# An antibody Fv against an Activator of Hsp90 ATPase homologue

The target was the Activator of Hsp90 ATPase homologue 1/2-like C-terminal domain-containing protein from Nitrososphaerota.

Target sequence: MNDLEIRKIIEIDASPETVFKALSDPEEITQWFPDQAILEPKVGGKIKFTFFTKDVEPLDRDFFPEGEIVEFVPNKKLAYTWIPMGIPDFPRTIVTWNLEKIGQNKTRVTLTHSGFIGKPHELYKEHSYGWNYFTNRLIEYCNKK

Starting Fv, numbered sequentially along each chain: VH: QVQLQESGPGLVKPSETLSLTCTVSGFNVRYGSWHWVRQAPGKGLEWLGVIFGDGETYYNTPFTSRLTISVDTSKNQFSLKLSSVTAADTAVYYCARQSEFAYRHWGQGTLVTVSS VL: EIVLTQSPDFQSVTPKEKVTITCRASQSVGSRLHWYQQKPDQSPKLLIKHASELESGIPSRFSGSGSGTDFTLTINSLEAEDAATYYCQQSDGDTYTFGQGTKLEIK

All structures and binding outcomes here were computational predictions, and none was measured.

## The VH loops and their target partners

We began with VH S99→L, in CDR-H3, and its predicted effect was strongly positive. The serine had only grazed the target's D60, R61 and E126, whereas leucine rested against R61. Nearby, VH S33 and VH F52 gained packing on target E122 while VH F101 lost it. The larger, nonpolar side chain probably filled space along the arginine's hydrocarbon stem. This variant became the reference, the design on which further mutations were made.

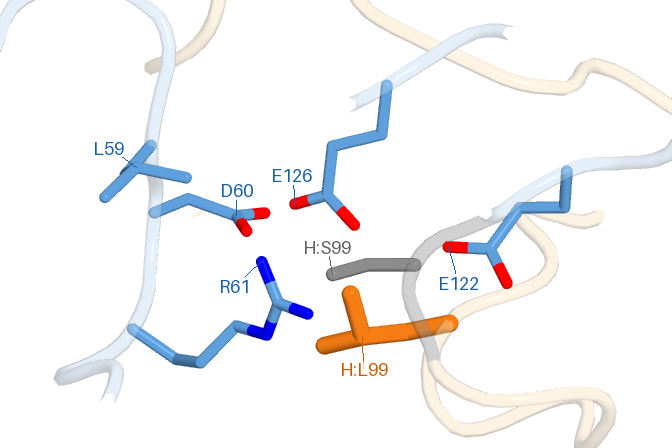
VH S99→L beside target D60, R61 and E126, with the old side chain gray, the new one orange and target residues blue. Only one of the repeated predictions is pictured each time, with dashes for its possible hydrogen bonds; the text counts only contacts that most of the models share.

Next came VH Y31→R/G53→S, which was expected to hurt binding badly. In the reference, VH Y31 lay against the target's E57, P58 and Y129, and the backbone of VH G53 hydrogen-bonded to that same Y129. The variant could not be placed reliably on the target. Losing the aromatic ring or crowding the glycine's position might have been responsible, but the pair did not separate these possibilities.

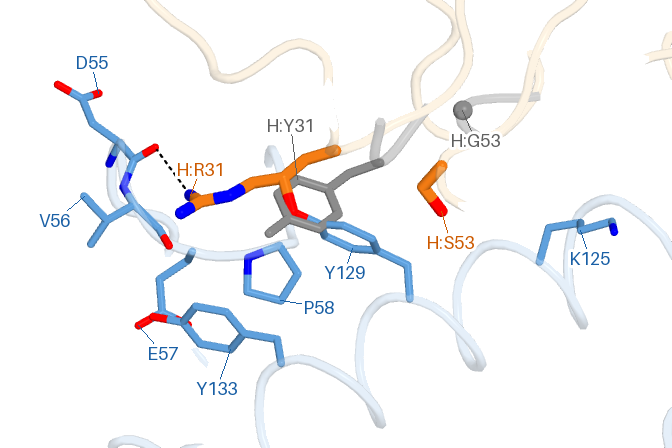
VH Y31→R/G53→S with target E57, P58 and Y129.

VH F52→Y, in CDR-H2, was predicted to diminish binding sharply. Phenylalanine had covered the target's H121, E122 and K125, and tyrosine kept only K125. Although VH Y58 picked up target H121, some packing by VH S33, D54 and E100 disappeared. In this setting, the added hydroxyl seemed to change how the ring and its neighbours sat, and the reference stayed as it was.

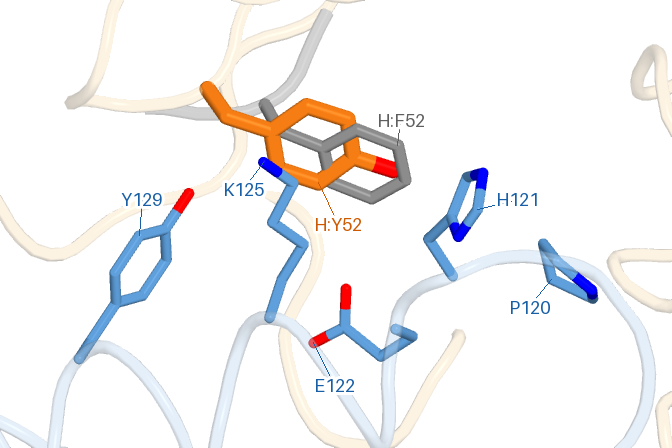
VH F52→Y near target H121, E122 and K125.

For VH D54→F/Y58→S/Q98→K, the predicted effect was strongly negative. VH D54 had formed a salt bridge with target K125, while the other two positions had only brushed the target. No dependable model of the complex emerged. Removing the acid beside the lysine was a plausible cause, though any of the three mutations could have contributed.

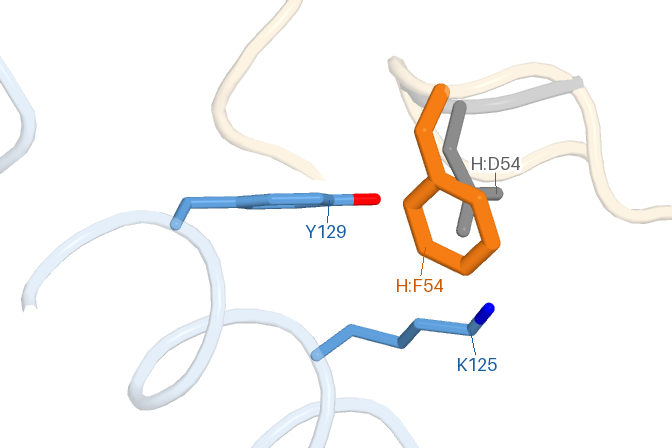
VH D54→F with target K125 and Y129, the variant laid onto the reference pose.

## VH CDR-H3 and the target loop around D60

The charge reversal VH R97→E was expected to hurt severely. The arginine had made a salt bridge with target D60, and with glutamate there the binding arrangement became uncertain. The simplest reading was that an attraction had turned into repulsion between two acids.

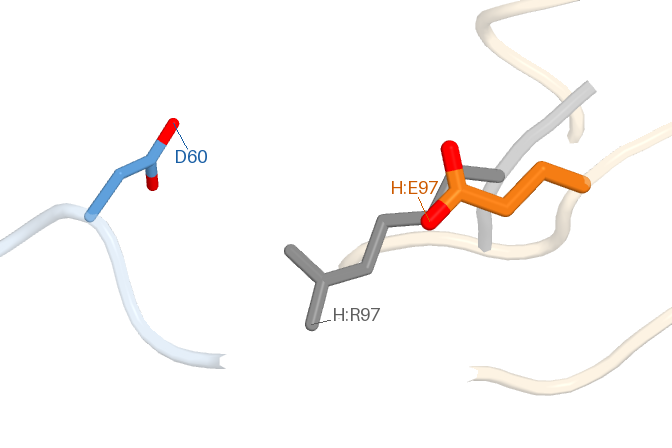
VH R97→E and target D60.

At the same position, VH R97→F was predicted to diminish binding. The salt bridge to target D60 vanished and the Fv shifted, bringing the new ring against target P58. VH V2 also reached that loop, but VH F27 lost target D60 and VH F52 lost target H121. A neutral ring cost less than an acid, yet its packing apparently could not replace the charge pair. Arginine stayed.

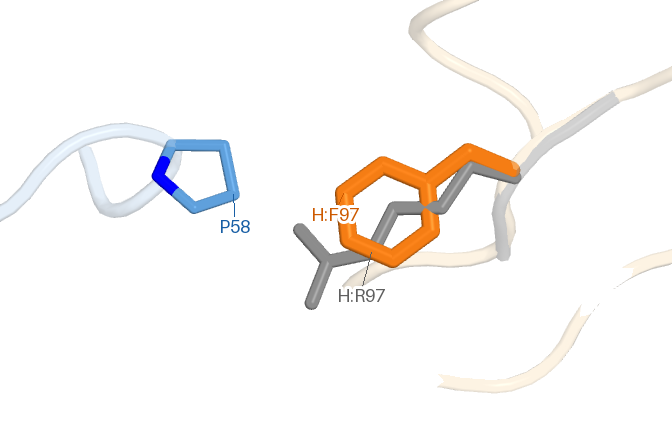
VH R97→F beside target P58, with the reference binder laid onto the new pose.

## The rings beside target P88 and P58

In CDR-L2, VL H50→Q had a large negative predicted effect. Histidine had leaned on target P88, and the glutamine variant yielded no trustworthy placement. Flat rings often pack well against proline, so a flexible amide may have been a poor substitute.

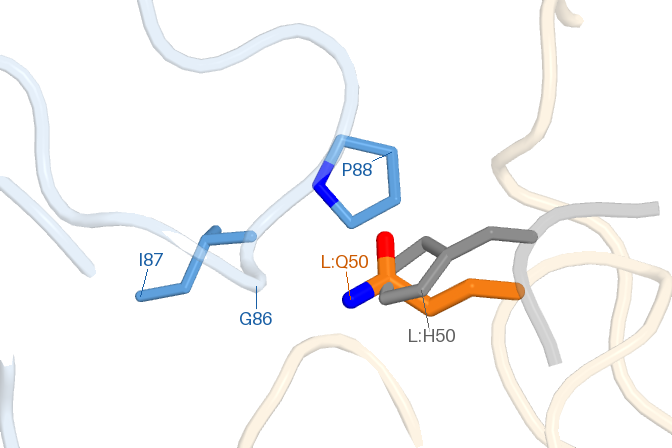
VL H50→Q with target G86, I87 and P88.

VH F27→N, in CDR-H1, was expected to hurt. Phenylalanine had spread across the target's P58, L59 and D60, while asparagine offered a hydrogen bond to D60. Binder neighbours gained some contact with this loop, but packing on target I87, K119 and E122 fell away. The polar contact seemed to be worth less than the broad surface it replaced, and the reference kept phenylalanine.

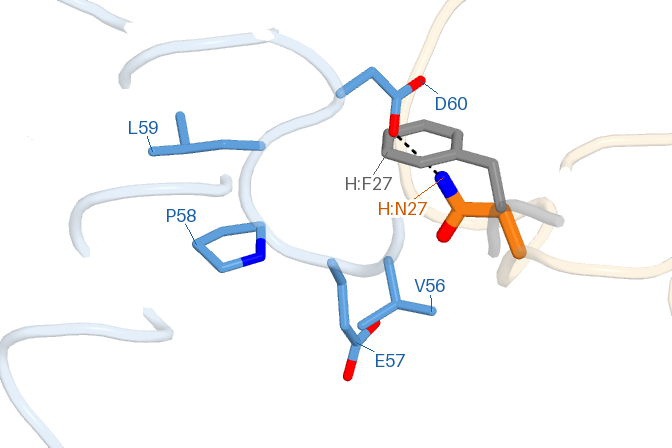
VH F27→N along target P58, L59 and D60.

## The VH loops around target E122, R61 and D60

Then came VH F52→Y/F101→L, which was predicted to boost binding. This time VH Y52 retained the target's H121, E122 and K125. Leucine at VH 101 gave up target I87, kept L123 and the backbone hydrogen bond to E122, and added packing on P120 and E122.

Recall that the tyrosine alone had fared very poorly against the same reference. Adding the leucine reversed that result, perhaps because a smaller side chain let both loops settle around target E122. Leucine was never tried alone, so whether tyrosine added anything remained open. Both mutations entered the new reference.

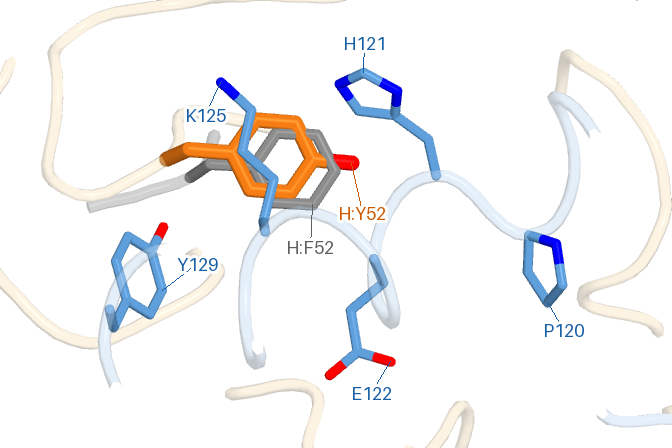
VH F52→Y in the paired variant, with target P120, H121, E122 and K125.

With VH E100→Y, the predicted effect was negative. Tyrosine still lay against the target's R61 and I87, but the salt bridge to R61 was gone, as was a backbone hydrogen bond to target E126. Since the packing partners survived, the lost polar interactions were the likely cost, and glutamate stayed.

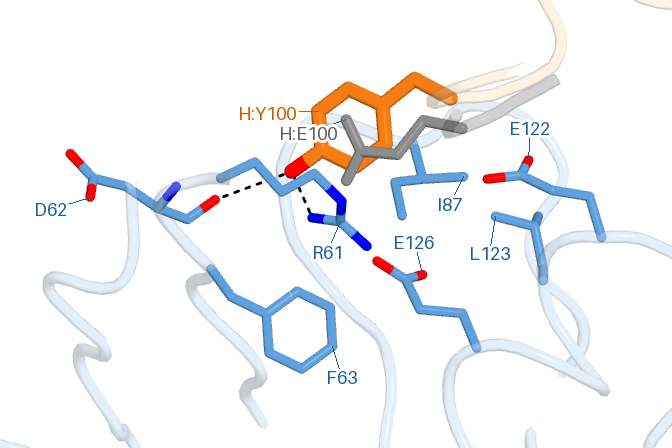
VH E100→Y among target R61, I87 and E126.

VH F27→K was predicted to diminish binding. Like phenylalanine in this reference, lysine touched the target's E57 and D60, and it even added a salt bridge to D60, although VH E100 lost target I87. The contacts did not fully explain the result. Taken with the asparagine variant, it suggested that this position preferred a nonpolar ring even beside acidic residues.

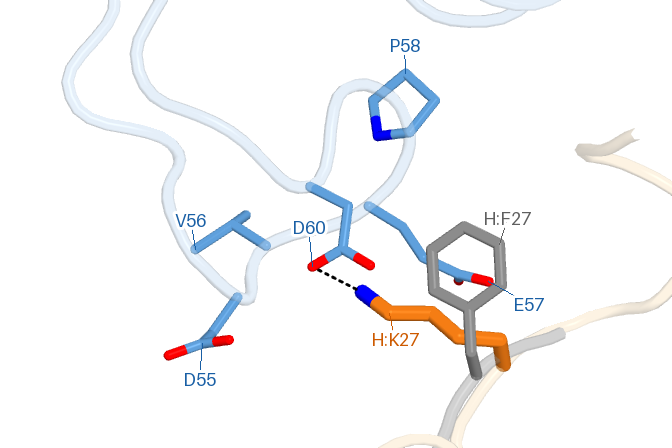
VH F27→K near target E57, P58 and D60.

## VL CDR-L2 and target G86

VL E53→Q was expected to help. Glutamate had scarcely reached target G86, whereas glutamine hydrogen-bonded to its backbone. An amide can donate a hydrogen bond to a backbone carbonyl, which a charged carboxylate cannot, and that probably explained the gain. Although VH Y31 lost its packing on target Y129, this variant became the reference.

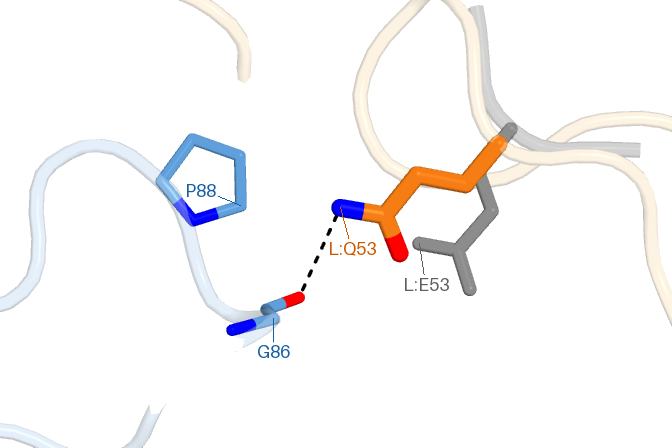
VL E53→Q with target G86 and P88.

## Along the target helix

VH Q98→L left predicted binding essentially unchanged. Both side chains rested on target E122, and no other contact changed. The amide apparently offered nothing that a similarly sized hydrocarbon could not, and the reference kept glutamine.

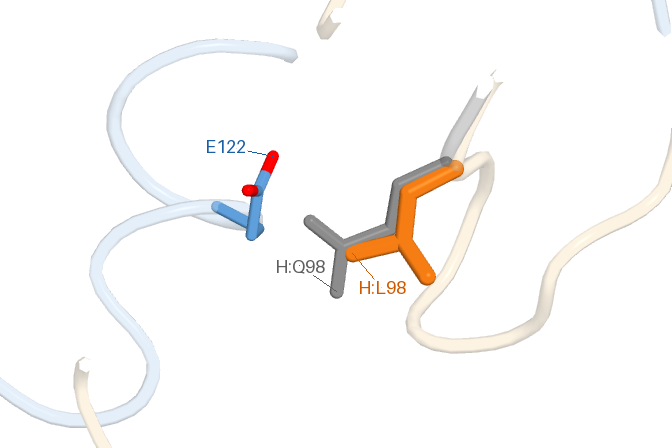
VH Q98→L beside target E122.

For VH Y52→R, the predicted effect was large and negative. Tyrosine had sat against the target's H121, E122 and K125, and no reliable complex was obtained with arginine. Despite the nearby glutamate, this site probably needed a ring, and a positive charge next to target K125 may have added to the penalty.

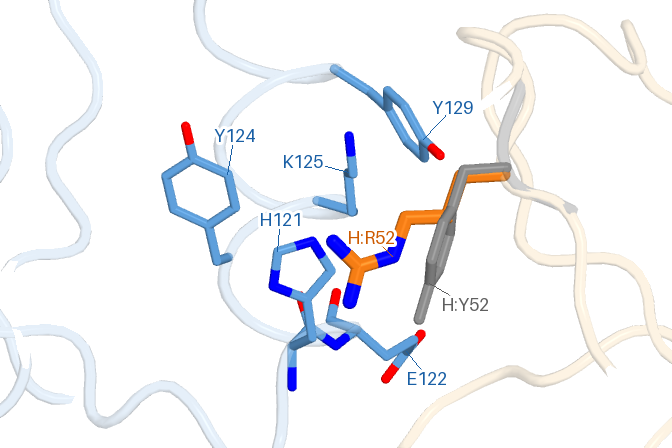
VH Y52→R with target H121, E122 and K125, the variant laid onto the reference pose.

VH Y31→W/Q98→L together with VL D92→G was predicted to boost binding. Tryptophan kept the target's E57 and P58 and extended to Y129 and N132, spanning loop and helix. VH L98 stayed against target E122, while VL G92 made no lasting contact where aspartate had skimmed target K119. Elsewhere, VH W47 and V50 met target P120 as VH L101 left it, and VH G53 lost its hydrogen bond to target Y129.

The larger ring was an appealing explanation, especially as VH Q98→L had been neutral alone, but no variant isolated the tryptophan or the glycine. All three mutations passed into the reference.

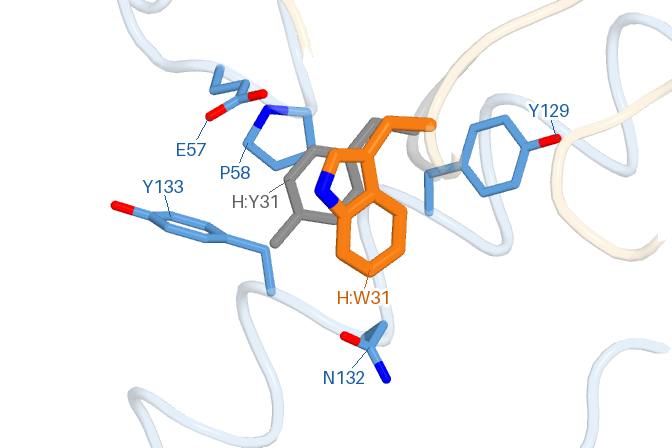
VH Y31→W with target E57, P58, Y129 and N132.

## The CDR3 loops at target D60 and K119

VH R97→K/L99→N was expected to hurt greatly. Lysine preserved the salt bridge to target D60 but not the arginine's packing. Asparagine hydrogen-bonded to that aspartate, giving up leucine's packing across target D60, R61 and E126. CDR-H1 also lost contacts with target E57 and Y129, despite gains elsewhere. Polar links alone seemed insufficient here, though the blame could not be divided between the mutations. Neither was kept.

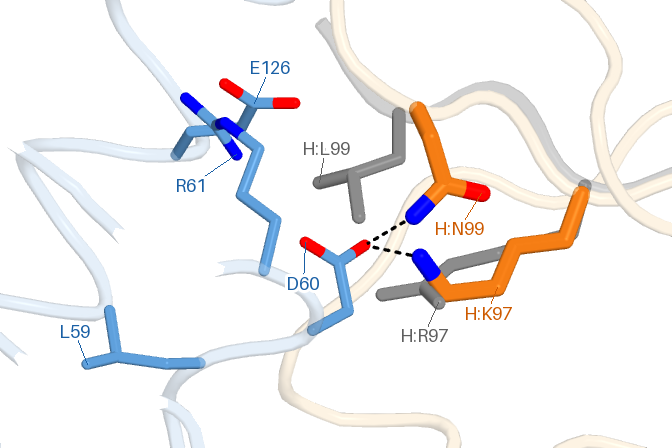
VH R97→K/L99→N near target D60, R61 and E126.

VL D94→E, in CDR-L3, had no appreciable predicted effect. Aspartate had hovered at the edge of the target's K119 and P120, and the longer glutamate came to rest against K119. Contact with a flexible loop lysine may simply have been worth little, and the reference stood.

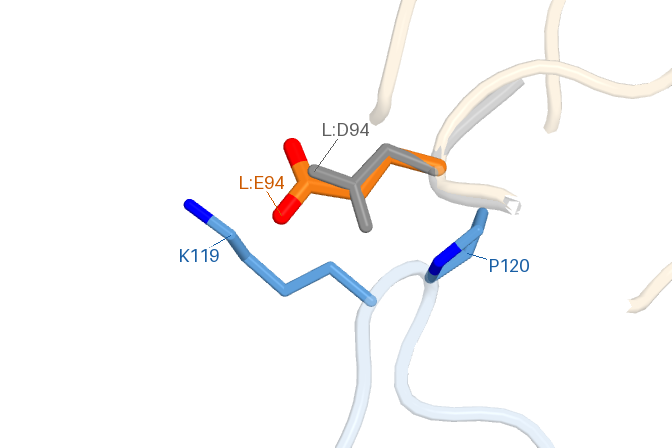
VL D94→E with target K119 and P120.

## The whole interface

The best design overall carried VH Y31→W/F52→Y/Q98→L/S99→L/F101→L and VL E53→Q/D92→G. Together, these mutations were predicted to boost binding greatly over the start, and the interface was modelled with confidence.

Final Fv: VH: QVQLQESGPGLVKPSETLSLTCTVSGFNVRWGSWHWVRQAPGKGLEWLGVIYGDGETYYNTPFTSRLTISVDTSKNQFSLKLSSVTAADTAVYYCARLLELAYRHWGQGTLVTVSS VL: EIVLTQSPDFQSVTPKEKVTITCRASQSVGSRLHWYQQKPDQSPKLLIKHASQLESGIPSRFSGSGSGTDFTLTINSLEAEDAATYYCQQSGGDTYTFGQGTKLEIK

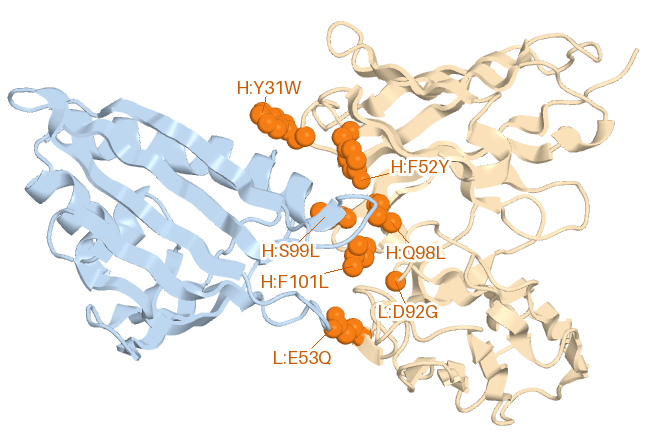
The final complex, with the target pale blue, the binder pale orange and side chains that differ from the start as orange spheres.

So what did this target want from a binder? At its D60 and R61, the predictions favored complementary charges supported by packing: arginine at VH 97, glutamate at VH 100 and leucine at VH 99. They favored rings at VH 27 against the target's E57–D60 loop, at VH 52 against the start of its helix, and at VL 50 against its P88. At VL 53, they preferred an amide able to reach the backbone of target G86.

Other preferences rested on combinations. Tyrosine at VH 52 was favored only alongside leucine at VH 101, and tryptophan at VH 31 arrived with two other mutations. The acids at VH 54 and 56 paired with target K125 in the model, but neither was tested alone. VH 98 and VL 94 tolerated the single substitutions tried.

The predictions argued against removing or reversing the charges facing target D60 and R61, and against exchanging interface rings for flexible polar or charged side chains. They favored a new hydrogen bond where the old side chain had little contact to lose, but not where it displaced broad packing.